# Fitting a nanobody to Cas2

How does a binder grip a surface where aromatic rings lie among charged and polar groups? Burying a ring can pay, but burying a charge without a partner costs energy. That is the problem posed by this site, built from helices, strands and loops, on the bacterial CRISPR-associated endoribonuclease Cas2.

The target sequence: MFYVVSYDITDNKKRNKIIKYLESYGVRVQYSVFEAELNETQLNSLKRNLKKSINLNEDTIRIYPLCSECRKKIETIGIDKGSYYKKDFLIV

The starting nanobody: QVQLQESGGGLVQAGGSLRLSCVASGRTEGLLKMVWFRQAPGKERKFVAAIVGPYTNYAESVKGRFTISRDNAKNTVHLQMNSLKPEDTAVYYCHSRDVDTGEDYWGKGTQVTVSS

Every structure and outcome here is a prediction, and none has been checked by experiment. Numbering runs sequentially along each chain, without an antibody scheme. Replacements are always in the nanobody, and each step is built on and compared with the best design so far.

## L32→R + Y55→V

True or false: L32→R + Y55→V is predicted to favor binding. False; it strongly disfavors it.

In CDR1, L32 rests against the target's Y25 and Q42. In CDR2, Y55 covers target V27, E35 and A36 and hydrogen-bonds to E35 and R71. The variant cannot be placed reliably, perhaps because one site gains a charge while the other loses its ring.

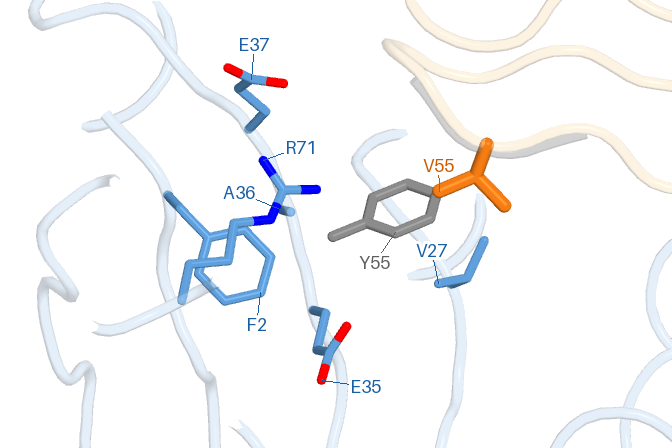
Y55→V laid onto the earlier pose near target V27, E35 and R71, with the old side chain gray, the new one orange and target residues blue. Only one of the repeated predictions is pictured each time, with dashes for its possible hydrogen bonds; the discussion ignores those that don't recur across predictions.

## T56→I + D100→Y

In the model, does T56→I + D100→Y tighten or loosen the complex? It tightens it, and both replacements carry forward.

In CDR3, D100 hydrogen-bonds to target S45, whereas tyrosine lies against T41 and S45. Position 56 makes no lasting contact either way. Elsewhere, the binder's K33 gains a salt bridge to target E23, and its P54 and Y55 reach target F2, although V52 leaves target Y25. Neither replacement can claim the gain alone.

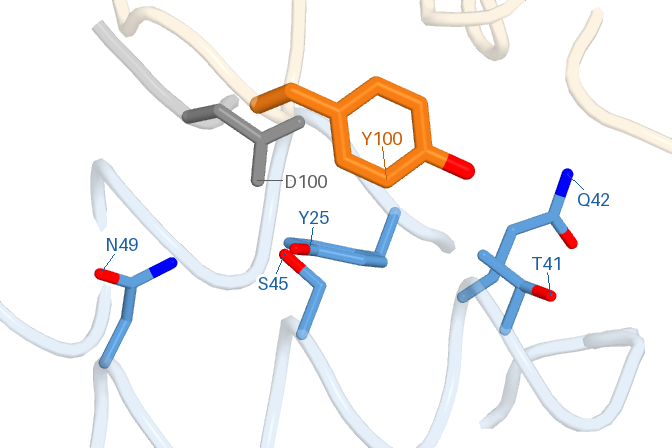
D100→Y beside target T41 and S45.

## L32→N + Y55→R

Does the L32→N + Y55→R variant lose predicted affinity? Yes, a great deal.

No dependable pose emerges. Asparagine offers target Y25 less nonpolar surface than leucine does. Arginine could in principle pair with target E35, but it lacks tyrosine's aromatic face and might be repelled by target R71.

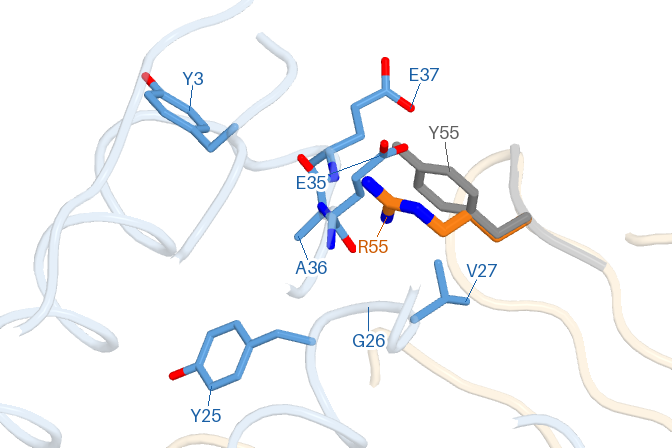
Y55→R laid onto the earlier pose near target V27, E35 and E37.

## K33→Q + G53→Q

Which direction does predicted binding move with K33→Q + G53→Q? Downward.

Q33 keeps lysine's hydrogen bond to the backbone of target E23 and touches S24, but a neutral amide cannot form the salt bridge. Q53, like glycine, only grazes target E37. The binder's Y55 also loses target R71, and its P54 loses F2, so the cost may be spread across both loops.

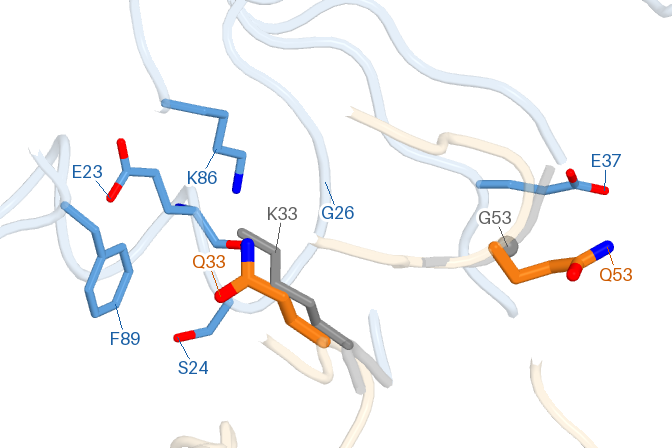
K33→Q + G53→Q near target E23, S24 and E37.

## A50→W + V99→M

Does A50→W + V99→M leave modelled binding unchanged? No, it goes down.

W50 reaches target V27, where alanine had no steady contact. M99 keeps valine's contacts with target S24 and Y25, adding Q42 and a backbone hydrogen bond to Y25. But the binder's L32 loses Q42, and K33 loses both polar links to target E23. The added bulk seems to displace useful neighbors.

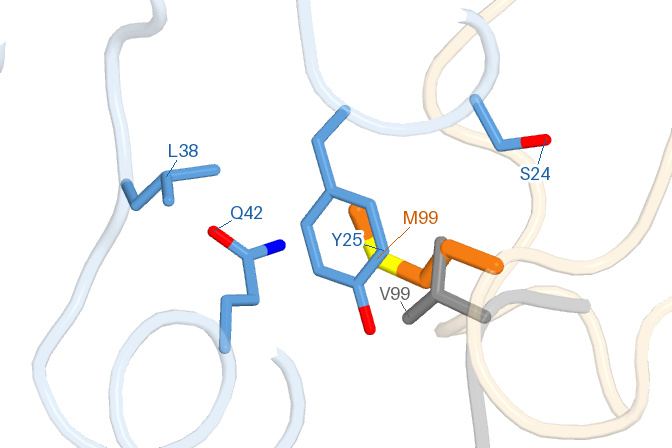
V99→M beside target S24, Y25 and Q42.

## K33→R + Y100→D

True or false: K33→R + Y100→D should favor binding in the model. False; it disfavors it heavily.

The model finds no convincing pose. Reverting Y100 gives up the ring against target T41 and S45, but the starting design docks with aspartate there. Suspicion therefore leans toward R33, which keeps the charge yet may fit differently against target E23.

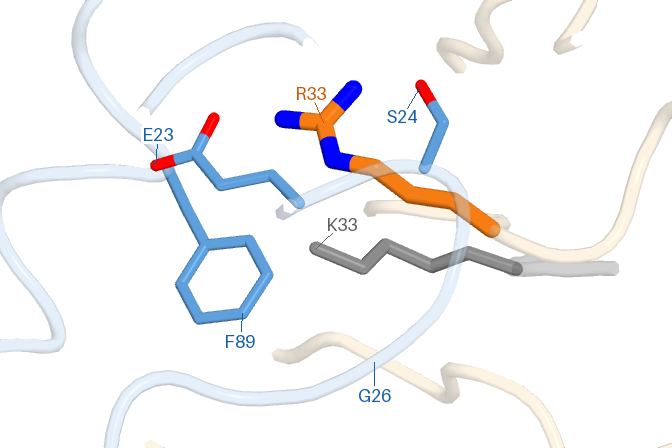
K33→R near target E23 and S24.

## K33→A + R97→H

Does K33→A + R97→H tighten or loosen the computed complex? It loosens it drastically.

Alanine has neither the reach nor the charge that lysine brings to target E23. In CDR3, R97 only brushes target K20, S24 and V92, so it has less obvious grip to lose. Without a reliable pose, histidine's share remains unknown.

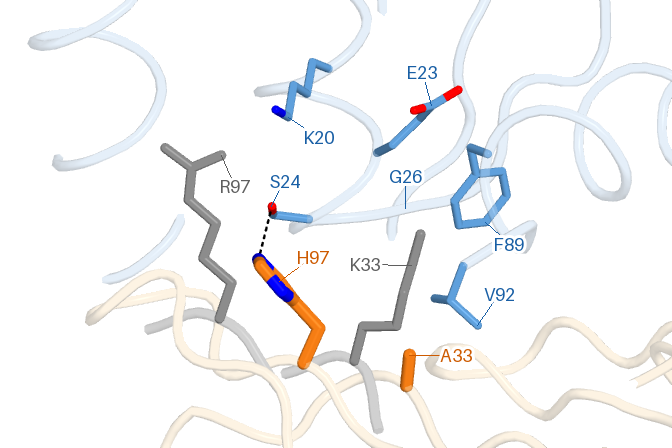
K33→A + R97→H near target K20, E23 and S24.

## L32→V + V52→G

Is the L32→V + V52→G variant expected to lose affinity? Yes, by a wide margin.

Both side chains shrink, and the pose becomes uncertain. Valine may fall short of target Y25 and Q42, while glycine removes the side chain resting on target G26 and probably makes CDR2 more flexible.

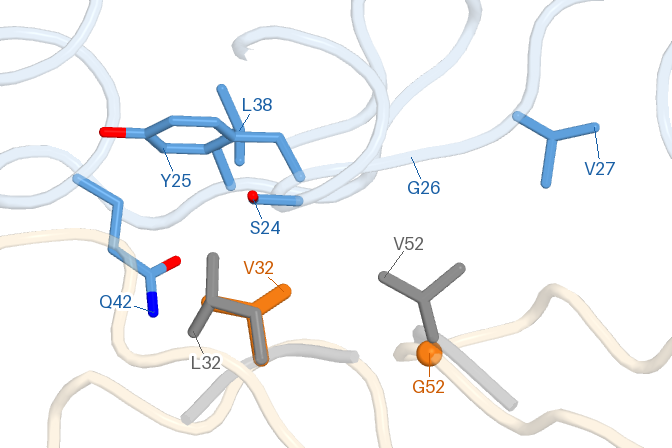
L32→V + V52→G near target Y25, G26 and Q42.

## N57→D + R97→F

Which way does computed binding move with N57→D + R97→F? Upward, and both replacements are kept.

N57 only skims target V27 and K86, while D57 settles against Y84 and K86. F97 turns arginine's glancing contacts into packing against target K20 and Y21, plausibly helped by removing a positive charge near that lysine.

The pose shifts. The binder's D104 forms a salt bridge with K20, V99 makes a backbone hydrogen bond to target N49, and V52 regains target Y25. Meanwhile L32 leaves target Q42, P54 leaves F2, and K33 loses its salt bridge, which is evidently dispensable in this pose.

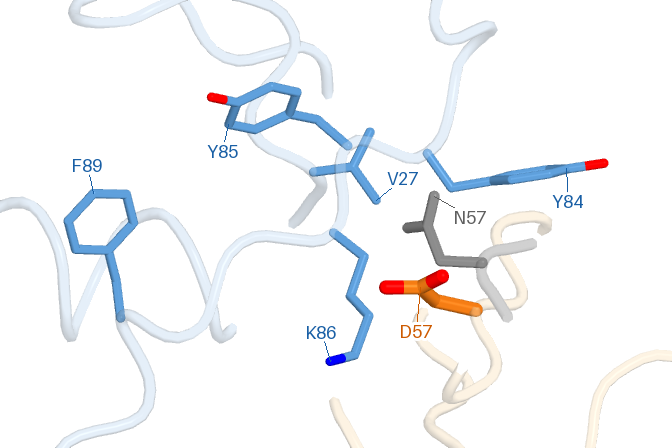
N57→D beside target Y84 and K86.

## Y55→E + F97→P

Does predicted binding stay the same with Y55→E + F97→P? No, it falls sharply.

The model cannot settle on a placement. Glutamate would bring a negative charge close to target E35, and proline gives up the aromatic contact with target K20 and Y21 while constraining CDR3. Either could be costly.

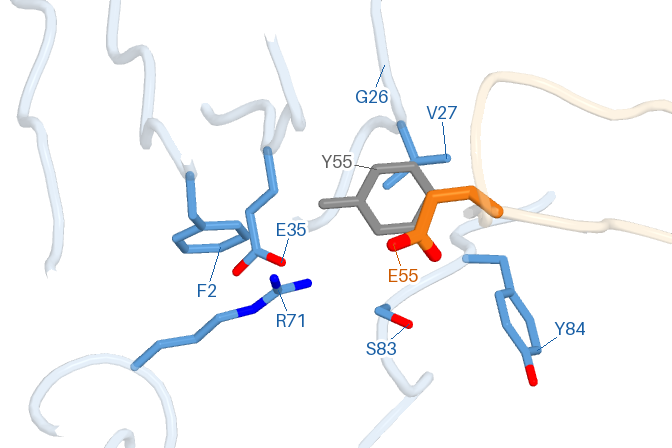
Y55→E laid onto the earlier pose near target V27, E35 and R71.

## D57→V + V99→P

True or false: the model favors binding with D57→V + V99→P. False; binding is predicted to be far weaker.

V57 keeps target K86 but loses Y84 and the charge that could complement the lysine. P99 retains target Y25 and the backbone bond to N49, and adds Y21. The binder's K33 loses its hydrogen bond to target E23, while L32 and Y55 gain contacts. These mixed changes do not explain so large a drop.

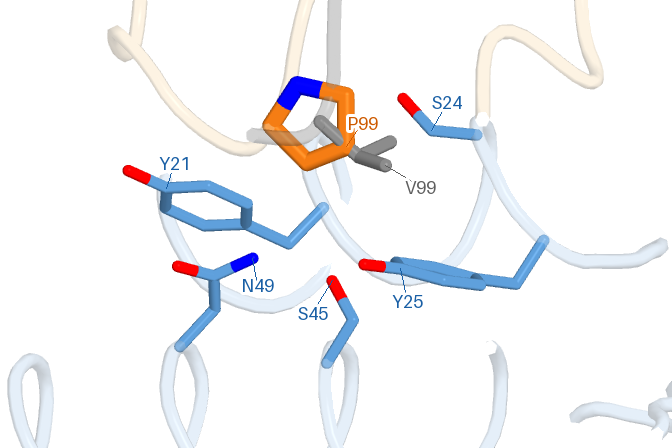
V99→P near target Y21, Y25 and N49.

## K33→T + Y55→Q

Is the modelled complex tighter or looser with K33→T + Y55→Q? Much looser.

No trustworthy pose remains. Threonine is probably too short to follow lysine to target S24 and the E23 backbone. Glutamine can hydrogen-bond, but cannot cover target V27, E35 and A36 as a ring does.

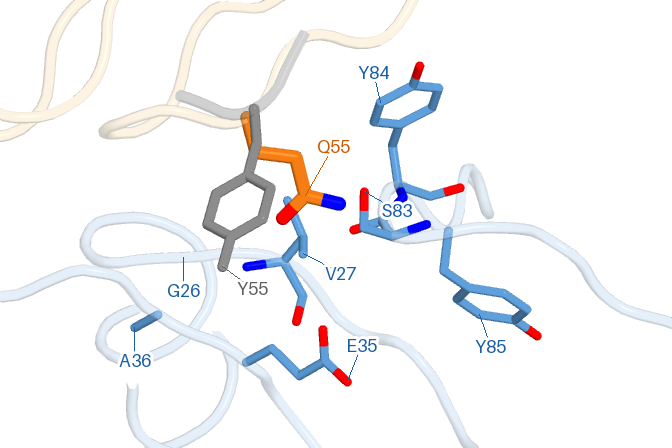
Y55→Q laid onto the earlier pose near target V27, E35 and A36.

## Y55→W + Y100→D

Does the Y55→W + Y100→D variant lose predicted affinity? No, it gains, and it becomes the best design so far.

Tryptophan gives up tyrosine's hydrogen bond to target R71 but keeps V27, E35 and A36 and spreads onto F2, G26, E37 and Y84. D100 only grazes target S45, where tyrosine sat closely. The pose shifts, and the binder's V99 reaches target Y21. The broader ring is the likelier source of the gain, though it is not tested alone.

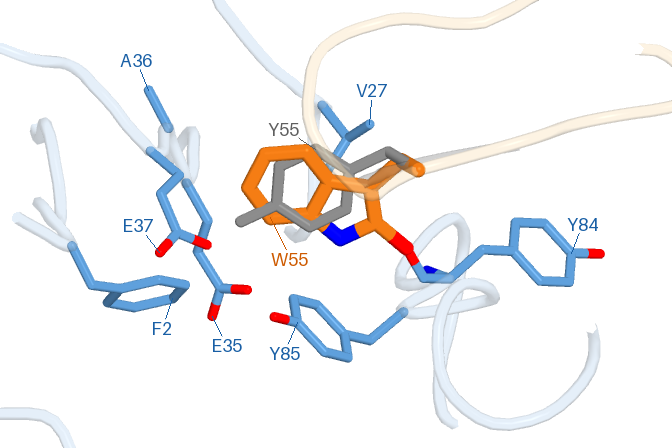
Y55→W among target F2, V27, E35, A36, E37 and Y84.

## D57→T + F97→D

Where does predicted binding go with D57→T + F97→D? Steeply downward.

The variant has no credible pose. By now D57 has only a faint contact with target Y84, which points toward position 97. Aspartate might attract target K20, but it cannot replace phenylalanine's packing against K20 and Y21.

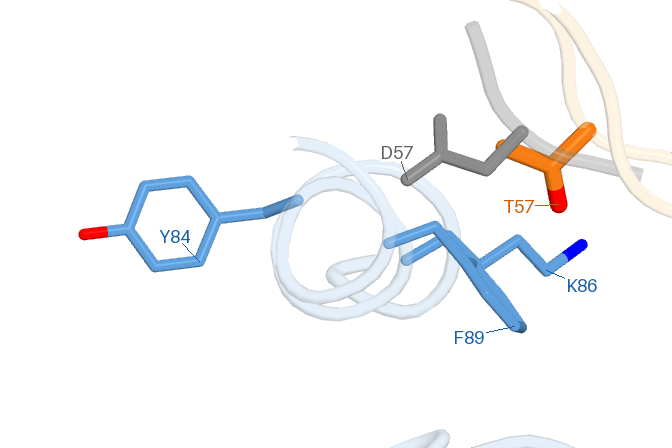
D57→T near target Y84 and K86.

## L32→M + P54→D

Does L32→M + P54→D leave computed binding unchanged? No, it drops a long way.

Methionine keeps leucine's contacts with target Y25 and Q42. Proline rests on target E37, whereas D54 leaves it and only brushes Y85, K86 and K87. The binder's V99 also loses target Y21. Repulsion from E37 and a less rigid CDR2 are plausible causes.

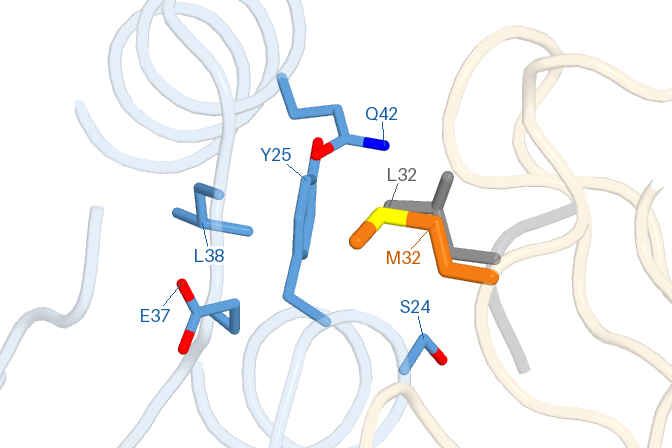
L32→M beside target Y25 and Q42.

## W55→S + F97→Y

True or false: W55→S + F97→Y is expected to favor binding. False; it disfavors it severely.

Serine removes the broad ring lying across the target's strands, and no reliable pose is found. Tyrosine adds only a hydroxyl to the ring against target K20 and Y21, but its effect cannot be separated from serine's.

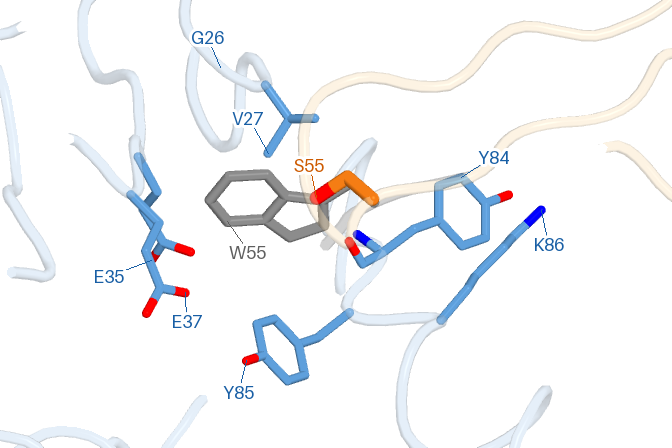
W55→S laid onto the earlier pose near target V27, E35, E37 and Y84.

## What the predictions favor

The best design overall carries Y55→W + T56→I + N57→D + R97→F, with position 100 back at aspartate. Its interface is modelled with confidence, and it is predicted to bind far better than the start.

Its sequence: QVQLQESGGGLVQAGGSLRLSCVASGRTEGLLKMVWFRQAPGKERKFVAAIVGPWIDYAESVKGRFTISRDNAKNTVHLQMNSLKPEDTAVYYCHSFDVDTGEDYWGKGTQVTVSS

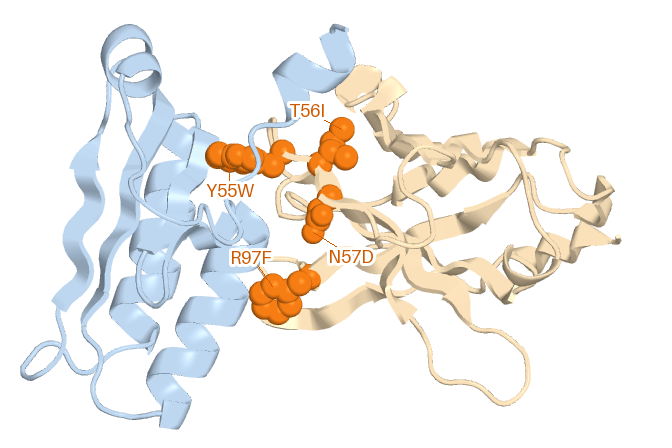
The final complex, with the target pale blue, the binder pale orange and side chains that differ from the start as orange spheres.

Since replacements always come in pairs, preferences at single positions are inferences. The predictions favor aromatic side chains at both ends of the site: tryptophan at binder position 55, over the target patch around V27, E35 and A36, and phenylalanine at 97, against target K20 and Y21. Between them, the binder's nonpolar L32, V52 and V99 gather around target Y25, with V99 also bonding through its backbone to N49.

The supporting positions favor lysine at 33 against target S24, proline at 54 against E37, and aspartate at 104 paired with K20. I56 and D57 are retained, but their own contributions are unclear.

The predictions argue against small or non-aromatic side chains at 55, giving up the phenylalanine at 97, shrinking 32 or 52, making 32 polar, replacing K33, and placing acids near target E35 or E37. They also caution against added bulk at 50 and 99, where new contacts come with the loss of established ones.